# A Minibinder for a DUF4375 Domain-Containing Protein

The target is a DUF4375 domain-containing protein.

Target sequence: MKYVAIDEQDEKGFEEYIESLKKSGMELSEEEIQEIKNDINDQVAFCLMNNDKKFDEIFEKVSEINEEAYLNGYGWAALIESYLENNYPELYEDYDSDPEAGGYVGRYFGNTKENWEKIQKVTEIVEDLIENEDKIYKYIEENGDDIFWDSF

Starting binder sequence: GIDEEAIKNLYKMYEFAKEKKVNARQILRFLFNFLERNDIDPDIRKELLKELFKIKYGSKKKVDRDEVMKVLVKVVEYVKEQQ

This is the structural model for those sequences.
Amino acid sequence: MKYVAIDEQDEKGFEEYIESLKKSGMELSEEEIQEIKNDINDQVAFCLMNNDKKFDEIFEKVSEINEEAYLNGYGWAALIESYLENNYPELYEDYDSDPEAGGYVGRYFGNTKENWEKIQKVTEIVEDLIENEDKIYKYIEENGDDIFWDSF
Amino acid sequence: GIDEEAIKNLYKMYEFAKEKKVNARQILRFLFNFLERNDIDPDIRKELLKELFKIKYGSKKKVDRDEVMKVLVKVVEYVKEQQ
């Protein structure tokens, strides 16, 4: 795949997540930390290869279509989640986004055969959207006003 | 204080949530980010983040929308009182 890469998360990602929660002022017991670890340990994930010029081209065109649609990592989360919820609800159900301004990660928690099958399907869908970007433009034209374009 | 753009996004999320244009998980993610990134009273932030944590990890398959909405309303009310 040219625009999407499957990535396995490990213990390092978990520690970064816990540290983020602590920095926000959250007090976590050992029991609560273990519950989070059980939930996100051995996750299956993908990221966007968003340094390709194709992403700049899509960003510009999307902004022309809908002025609220700011397609940074948070915008990609809003788009992908909306698209999956409407067209592939079975893939959306347990799907999680981990966006940043500069990047996007989509994931399922648990390194299971079912989640591997789901992540393969999601990456194929997202790669197809980026390869055939007119699908993105049409989707935003039809649904963009019903999407919360998160711009953190 | 809380940035004006962040306040506008909070009110927009509230309207989208009332119109059921966003689901419970989307609201939950927004609330975690809002509380982490904005100048919120530390004691209030801590209490609300703990509520959100219980909502996220207290049910393995379902985030209770009514519980998430209660926290969203608390955050909106807090922000209104700060203005």
């Amino acid at each position: 795949m040219k625009y999407v890469a499957i990535d396995e998360q490990d213990e390092k990602g978990f520690e970064e997540y816990i540290e983020s929660l602590k920095k926000s002022g959250m007090e976590l017991s050992e029991e609560e930390i273990q519950e989070i670890k059980n939930d996100i340990n051995d996750q299956v994930a993908f990221c966007l290869m968003n340094n390709d010029k194709k992403f700049d081209e899509i960003f510009e065109k999307v902004s022309e279509i809908n002025e609220e649609a700011y397609l940074n990592g948070y915008g990609w989360a809003a788009l992908i989640e909306s698209y999956l919820e409407n067209n592939y609800p079975e893939l959306y159900e347990d799907y999680d986004s981990d966006p940043e301004a500069g990047g996007y990660v989509g994931r399922y928690f648990g390194n299971t055969k079912e989640n591997w099958e789901k992540i393969q399907k999601v990456t194929e869908i997202v790669e197809d959207l980026i390869e055939n970007e007119d699908k993105i433009y049409k989707y935003i034209e039809e649904n963009g006003d019903d999407i919360f374009w998160d711009s953190f | 204080g809380i940035d004006e753009e962040a306040i506008k996004n909070l009110y927009k999320m509230y309207e989208f949530a009332k119109e059921k244009k966003v689901n419970a998980r989307q609201i939950l993610r927004f609330l975690f980010n809002f509380l982490e990134r904005n100048d919120i009273d530390p004691d209030i932030r801590k209490e609300l983040l703990k509520e959100l944590f219980k909502i996220k990890y207290g049910s393995k398959k379902k985030v209770d929308r009514d519980e998430v909405m209660k926290v969203l309303v608390k955050v909106v009310e807090y922000v209104k009182e700060q203005q």

Every structure and every effect on binding described here is predicted by computation, not measured.

## Polar contacts along helices 2 and 3

Trial 1 makes two mutations in the starting binder, R29S and K50R. On helix 2, R29 forms a salt bridge with target E81 and rests against P99; on helix 3, K50 only grazes target M26 and E32. The variant is a better predicted binder and becomes the incumbent, the design against which the next trial is judged. Binder R50 forms a salt bridge with target E32 and a hydrogen bond to the backbone of target E27. S29 gives up its bridge, but binder N23 and R25 take over at target E81. Arginine's extra links at position 50 may explain the gain, although neither mutation is tested alone.

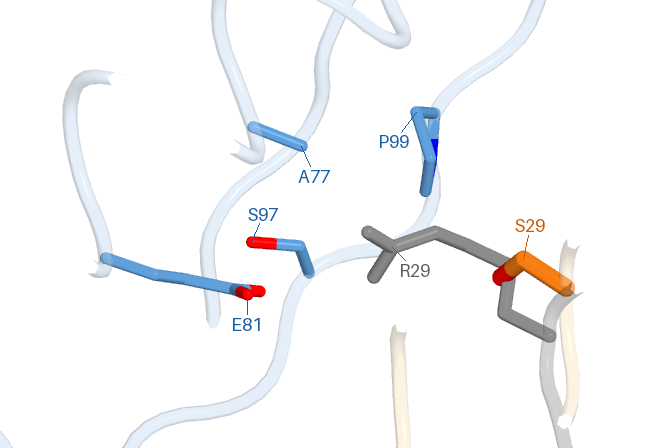
R29S near target E81 and P99, with the old side chain in gray, the new one in orange and target residues in blue. Here and below, any dashes link polar atoms that lie close in one sampled model; the description keeps to bonds found in a majority of the models.

Trial 2 combines F34R and E36L on helix 2 with R45M and K56E on helix 3. Binder F34 brushes target F152, E36 and R45 meet target S24 through a hydrogen bond and a light touch respectively, and K56 hydrogen-bonds to target Y17. Predicted binding weakens greatly, and the binder cannot be placed reliably. Burying a charge at position 34 or adding one that repels this acidic target at 56 could be responsible.

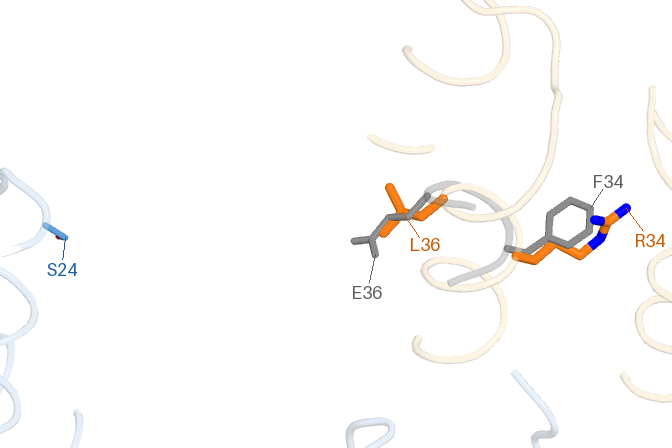
F34R and E36L, with target S24.

## The nonpolar patch and the target's C-terminal tail

Trial 3 makes F53M on helix 3, where the phenylalanine nestles among target M26, L28, E32 and I36. The result is a poorer predicted binder. M53 finds no lasting partner, and binder K46 and Y57 lose contacts too. A flexible methionine probably fills this largely nonpolar patch less well than a broad, rigid ring.

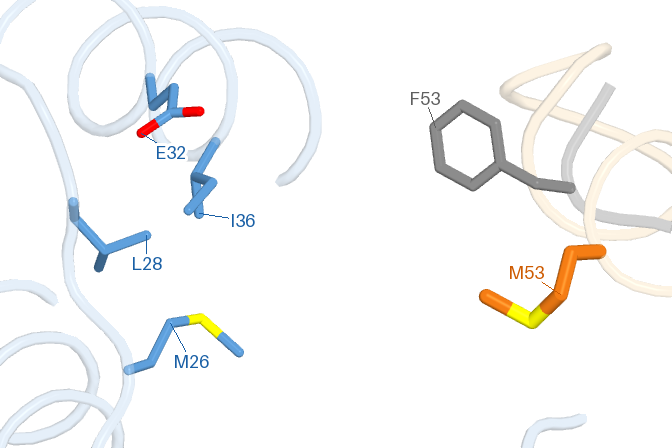
F53M among target M26, L28, E32 and I36.

In trial 4, R37H replaces a helix 2 arginine that lies against target F152, the last residue of the chain. The mutation is predicted to weaken binding. H37 makes no consistent contact, probably because it is too short. New polar links appear elsewhere, but binder K12 and K21 lose contacts with target F148 and D146.

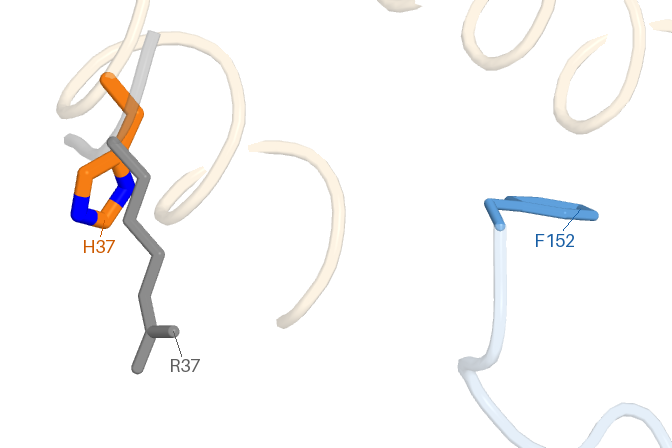
R37H beside target F152.

Trial 5 tests N33Y, also on helix 2. Binder N33 hydrogen-bonds to target Y74 and touches F152. The variant is a much poorer predicted binder. Y33 still meets target F152, but the hydrogen bond disappears and binder R37 loses its contact with that ring. The site may need a compact polar group.

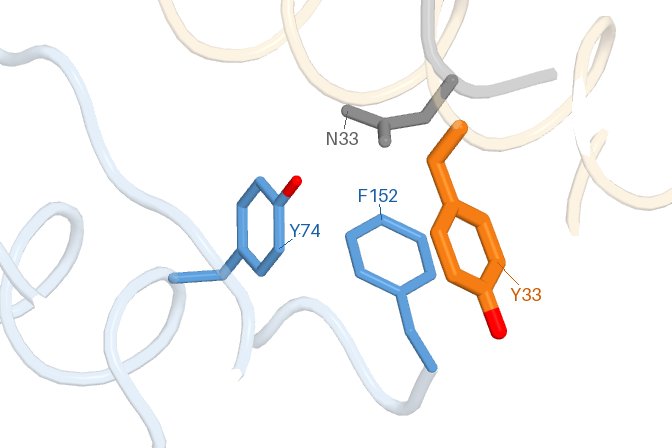
N33Y with target Y74 and F152.

Trial 6 pairs F30M with R50E. On helix 2, F30 sits against target F148 and F152, while R50 holds target E32 and the E27 backbone. Together the mutations are predicted to weaken binding severely, leaving no dependable model of the complex. Either could be at fault: one removes a ring from an aromatic cluster, and the other puts an acid where another acid was the partner.

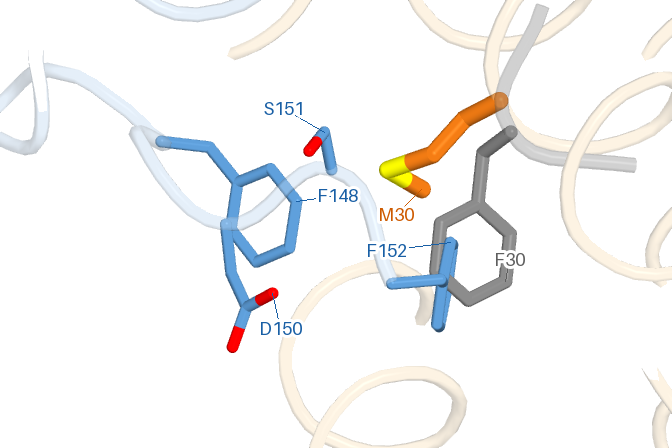
F30M near target F148 and F152.

Trial 7 introduces M13I on helix 1 and L49N, R50L and F53L on helix 3. Binder M13 touches target F148, L49 touches target S24, R50 bridges to target E32, and F53 occupies the nonpolar patch. This is a far poorer predicted binder, with no settled position on the target. Losing both the charge and the ring from helix 3 is a plausible cause, but the individual effects cannot be separated.

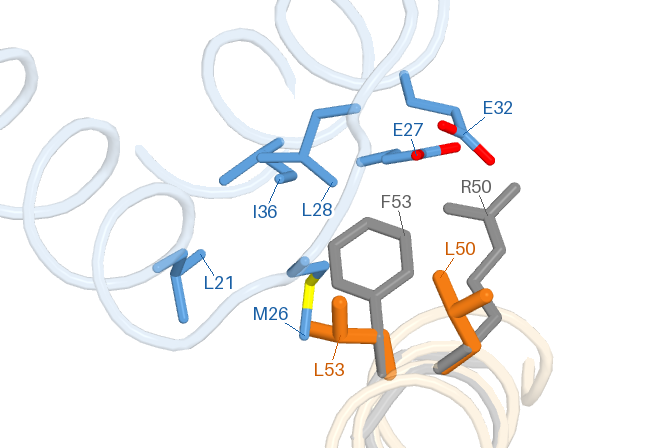
F53L and R50L near target M26, L28, E32 and I36, with the variant overlaid on the earlier design's pose.

Trial 8 makes N33L, replacing the asparagine that meets target Y74 and F152 with a nonpolar residue of similar size. Predicted binding falls sharply. Like tyrosine, leucine keeps the contact with target F152 and loses the hydrogen bond to Y74. Bulk alone is therefore an unlikely explanation, and the amide itself seems to matter.

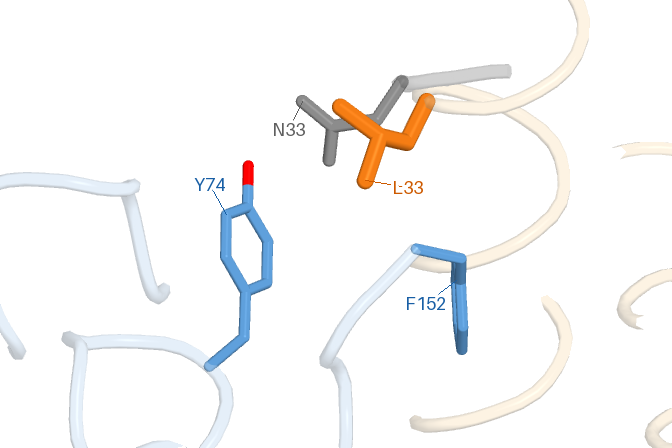
N33L with target Y74 and F152.

## Around target F148 and E81

Trial 9 makes E5H and N9L on helix 1, and Q26H and S29R on helix 2. Binder E5 has no regular partner, N9 skims target F148, Q26 skims target A78, E81 and F148, and S29 skims target P99. The set is predicted to strengthen binding, and all of it passes into the new incumbent. H5 hydrogen-bonds to target S151, including its backbone, and L9 lightly touches the tail. H26 lies against target F148 and hydrogen-bonds to D150. The restored R29 regains target E81 and P99, while binder R25 shifts to target D96. A fuller grip on the tail and the acids nearby probably helps, though no single mutation can be credited.

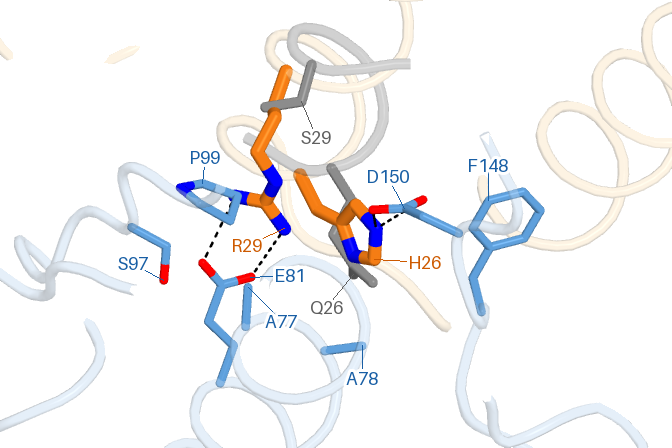
Q26H and S29R near target E81, P99, F148 and D150.

Trial 10 combines R29N with R45H. Binder R29 bridges to target E81 and touches P99, and R45 just reaches target S24. The variant is a much poorer predicted binder. N29 retains only the contact with target P99, H45 has no stable partner, and binder K21 and R37 lose their polar links. The missing bridge may contribute, yet serine was tolerated at position 29 in trial 1, when other binder residues engaged target E81.

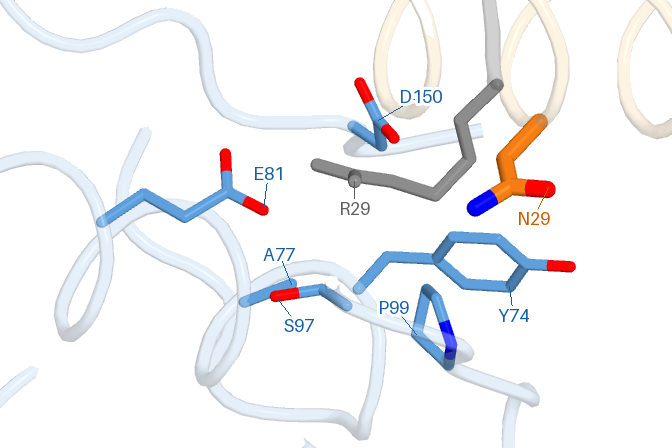
R29N near target E81 and P99.

Trial 11 makes F16Q, R29Q, F53L and Y57I. On helix 1, F16 covers target D146, I147 and F148, while R29 pairs with target E81. On helix 3, F53 fills the nonpolar patch, and Y57 hydrogen-bonds to target Y17 and touches I36 and D39. A large loss of binding is predicted, and the binder's placement becomes uncertain. Removing aromatic rings from both sides of the interface probably leaves too little to anchor it.

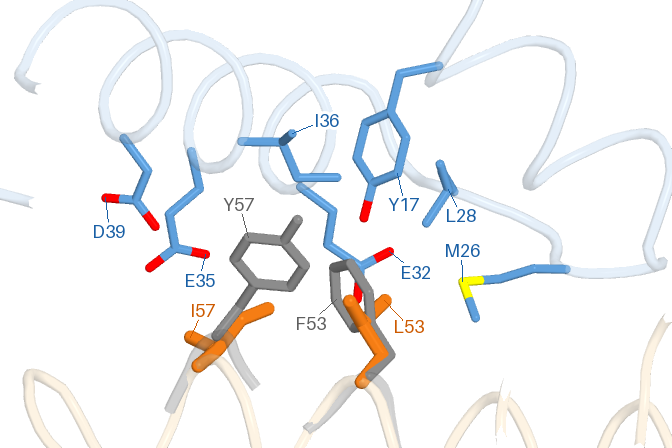
F53L and Y57I near target Y17, L28, I36 and D39, with the variant overlaid on the earlier design's pose.

Trial 12 introduces K12L, N23L, R29I and N33I. Binder K12, on helix 1, bridges to target E68 and touches F148; N23, in the following loop, hydrogen-bonds to target Y92; R29 pairs with target E81; and N33 touches target F152. The outcome is a far poorer predicted binder, for which no trustworthy arrangement emerges. None of the new side chains can form a salt bridge or hydrogen bond, which likely leaves polar target groups unsatisfied.

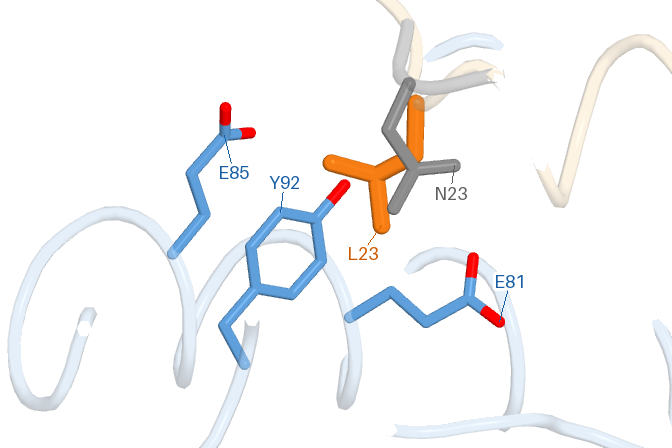
N23L near target E81, E85 and Y92, with the variant overlaid on the earlier design's pose.

## Facing the target's N-terminal helices

Trial 13 tests Y57R alone. The binder's tyrosine hydrogen-bonds to target Y17 and rests against I36 and D39. The change is predicted to weaken binding. R57 forms a salt bridge with target E35 but drops the tyrosine's contacts, and binder F53 loses touch with target E32. An exposed charge pair apparently cannot replace a well-seated ring.

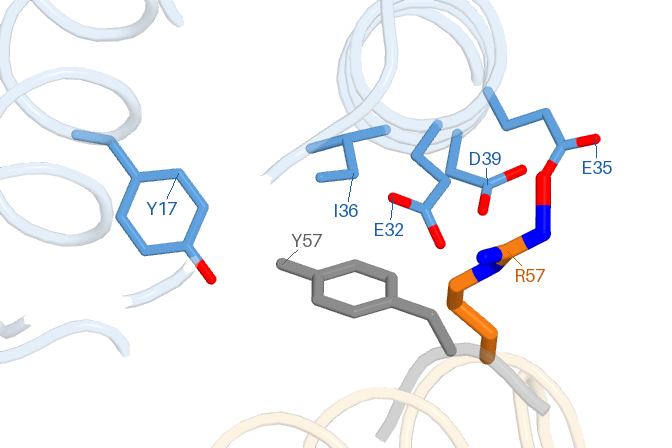
Y57R near target Y17, E35, I36 and D39.

Trial 14 makes F53E and Y57I, replacing the helix 3 rings that span target Y17, M26, L28 and I36. The variant is a poorer predicted binder. Neither new residue keeps a partner, and binder K46 and R50 lose their bridges to target E27 and E32. The rings may seat the helix so that these charges can pair.

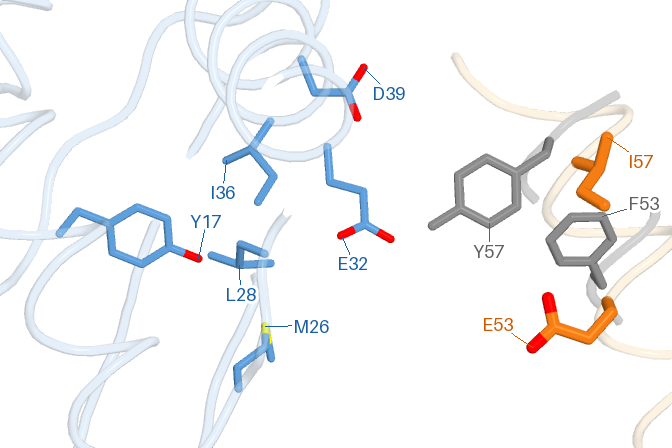
F53E and Y57I near target Y17, M26, L28 and I36.

In trial 15, E36M replaces a helix 2 glutamate that touches target S24. The mutation is predicted to strengthen binding, and the variant becomes the incumbent. M36 extends across target S20, L21 and S24, and binder N33 regains its hydrogen bond to target Y74. Methionine probably suits this spot because it can cover a leucine without bringing a charge. Leucine at binder position 36 was tried only alongside other mutations in trial 2, so its own effect is unknown.

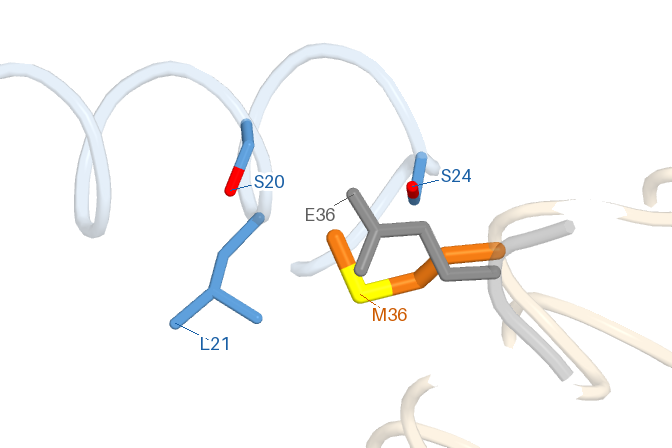
E36M against target S20, L21 and S24.

## The tail and its acidic surroundings

Trial 16 combines K21I, H26I, F30N and F53L. In the loop, binder K21 bridges to target D146; H26 meets target F148 and D150; F30 meets target F148 and F152; and F53 sits in the nonpolar patch. Predicted binding is much weaker. I21 touches target D146 without a bridge, I26 moves to target E81, N30 keeps target F152 but not F148, and L53 reaches only target M26. Thinner coverage of both nonpolar sites probably outweighs the contacts that helix 1 gains along the tail.

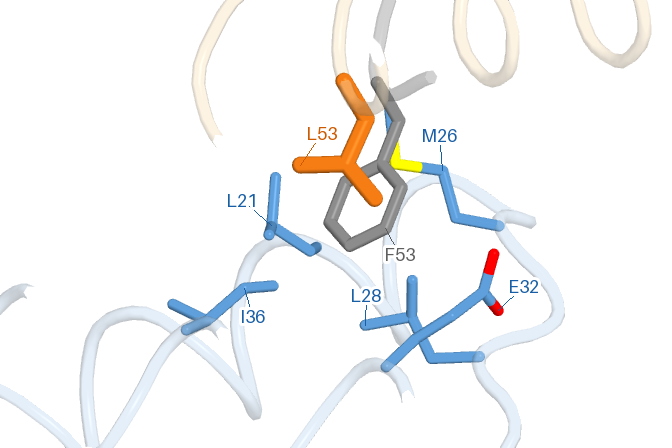
F53L near target M26, L28, E32 and I36.

Trial 17 pairs K12R with R37H. Binder K12 bridges to target E68 and touches F148, and R37 hydrogen-bonds to target Y74 and touches F152. Predicted binding is essentially unchanged, so the incumbent stays. R12 preserves the lysine's interactions and lies more closely along target E68, while H37 again lacks a partner. Since R37H alone was unfavorable in trial 4, R12 may compensate, or the intervening mutations may make R37 less important.

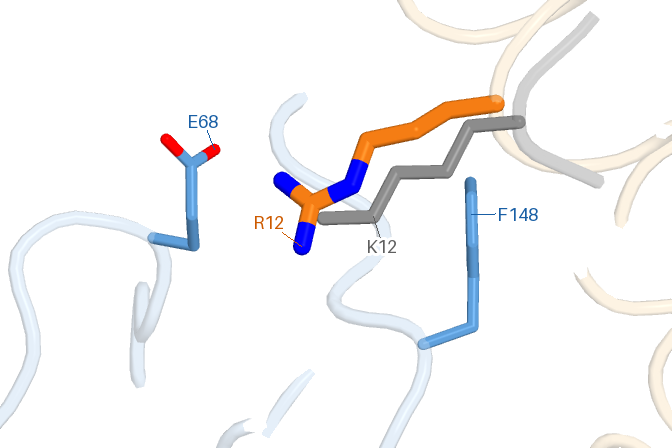
K12R with target E68 and F148.

Trial 18 makes K12Y, R25Q, F30K and R45Y. Binder K12 and R25 bridge to target E68 and D96, F30 lies against target F148 and F152, and R45 touches target S24. The variant is a far poorer predicted binder and has no well-defined place on the target. Removing the bridging charges while putting a lysine into the aromatic cluster offers a likely explanation, though the blame cannot be divided.

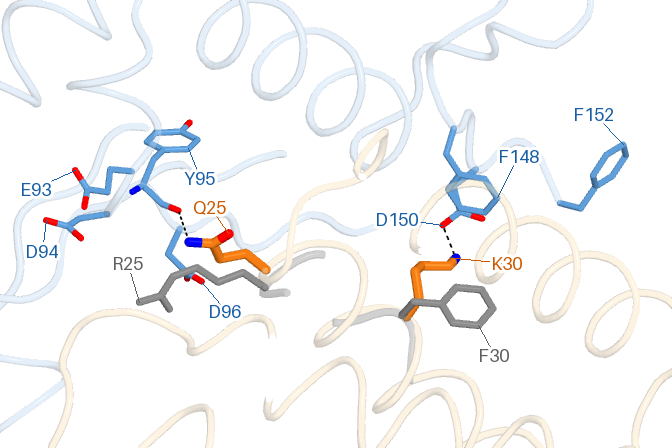
R25Q and F30K near target D96, F148 and F152.

## What the target asks of a binder

The best design overall comes from trial 15. It carries E5H, N9L, Q26H, E36M and K50R, and is a far better predicted binder than the starting design, with a confidently modelled interface.

Final binder sequence: GIDEHAIKLLYKMYEFAKEKKVNARHILRFLFNFLMRNDIDPDIRKELLRELFKIKYGSKKKVDRDEVMKVLVKVVEYVKEQQ

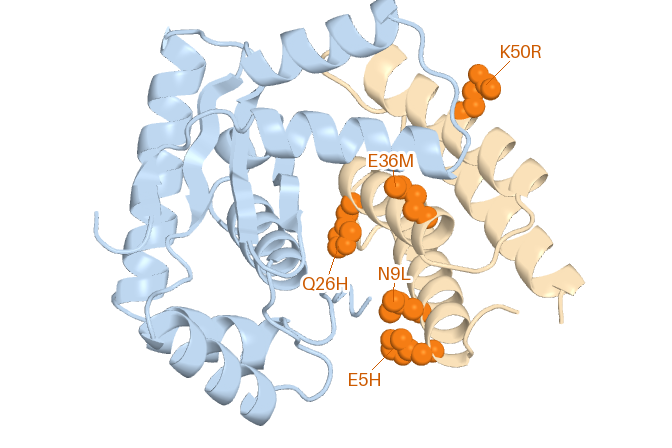
The final complex, with the target in pale blue, the binder in pale orange and side chains that differ from the start as orange spheres.

The predictions favor a binder that covers two nonpolar sites. Around target F148 and F152, binder L9, M13, F16 and F30 supply hydrophobic surface, with H5 and H26 hydrogen-bonding to target S151 and D150. At the target's N-terminal helices, they favor aromatic rings at binder positions 53 and 57 and methionine at 36. The evidence is most direct for these last three, each of which was mutated alone.

They also favor a small amide at binder position 33, facing target Y74, and more weakly an arginine at 37. Positive side chains suit the acidic rim: binder K12, K21, R25, R29 and K46 pair with target E68, D146, D96, E81 and E27. Binder R50 reaches target E32 in earlier models, but that bridge is not evident in the final one. Support for these charges comes from grouped mutations and is less certain.

The predictions argue against removing the anchoring rings, even in exchange for a salt bridge, against leucine or tyrosine at binder position 33, and against stripping away several polar partners of the target at once.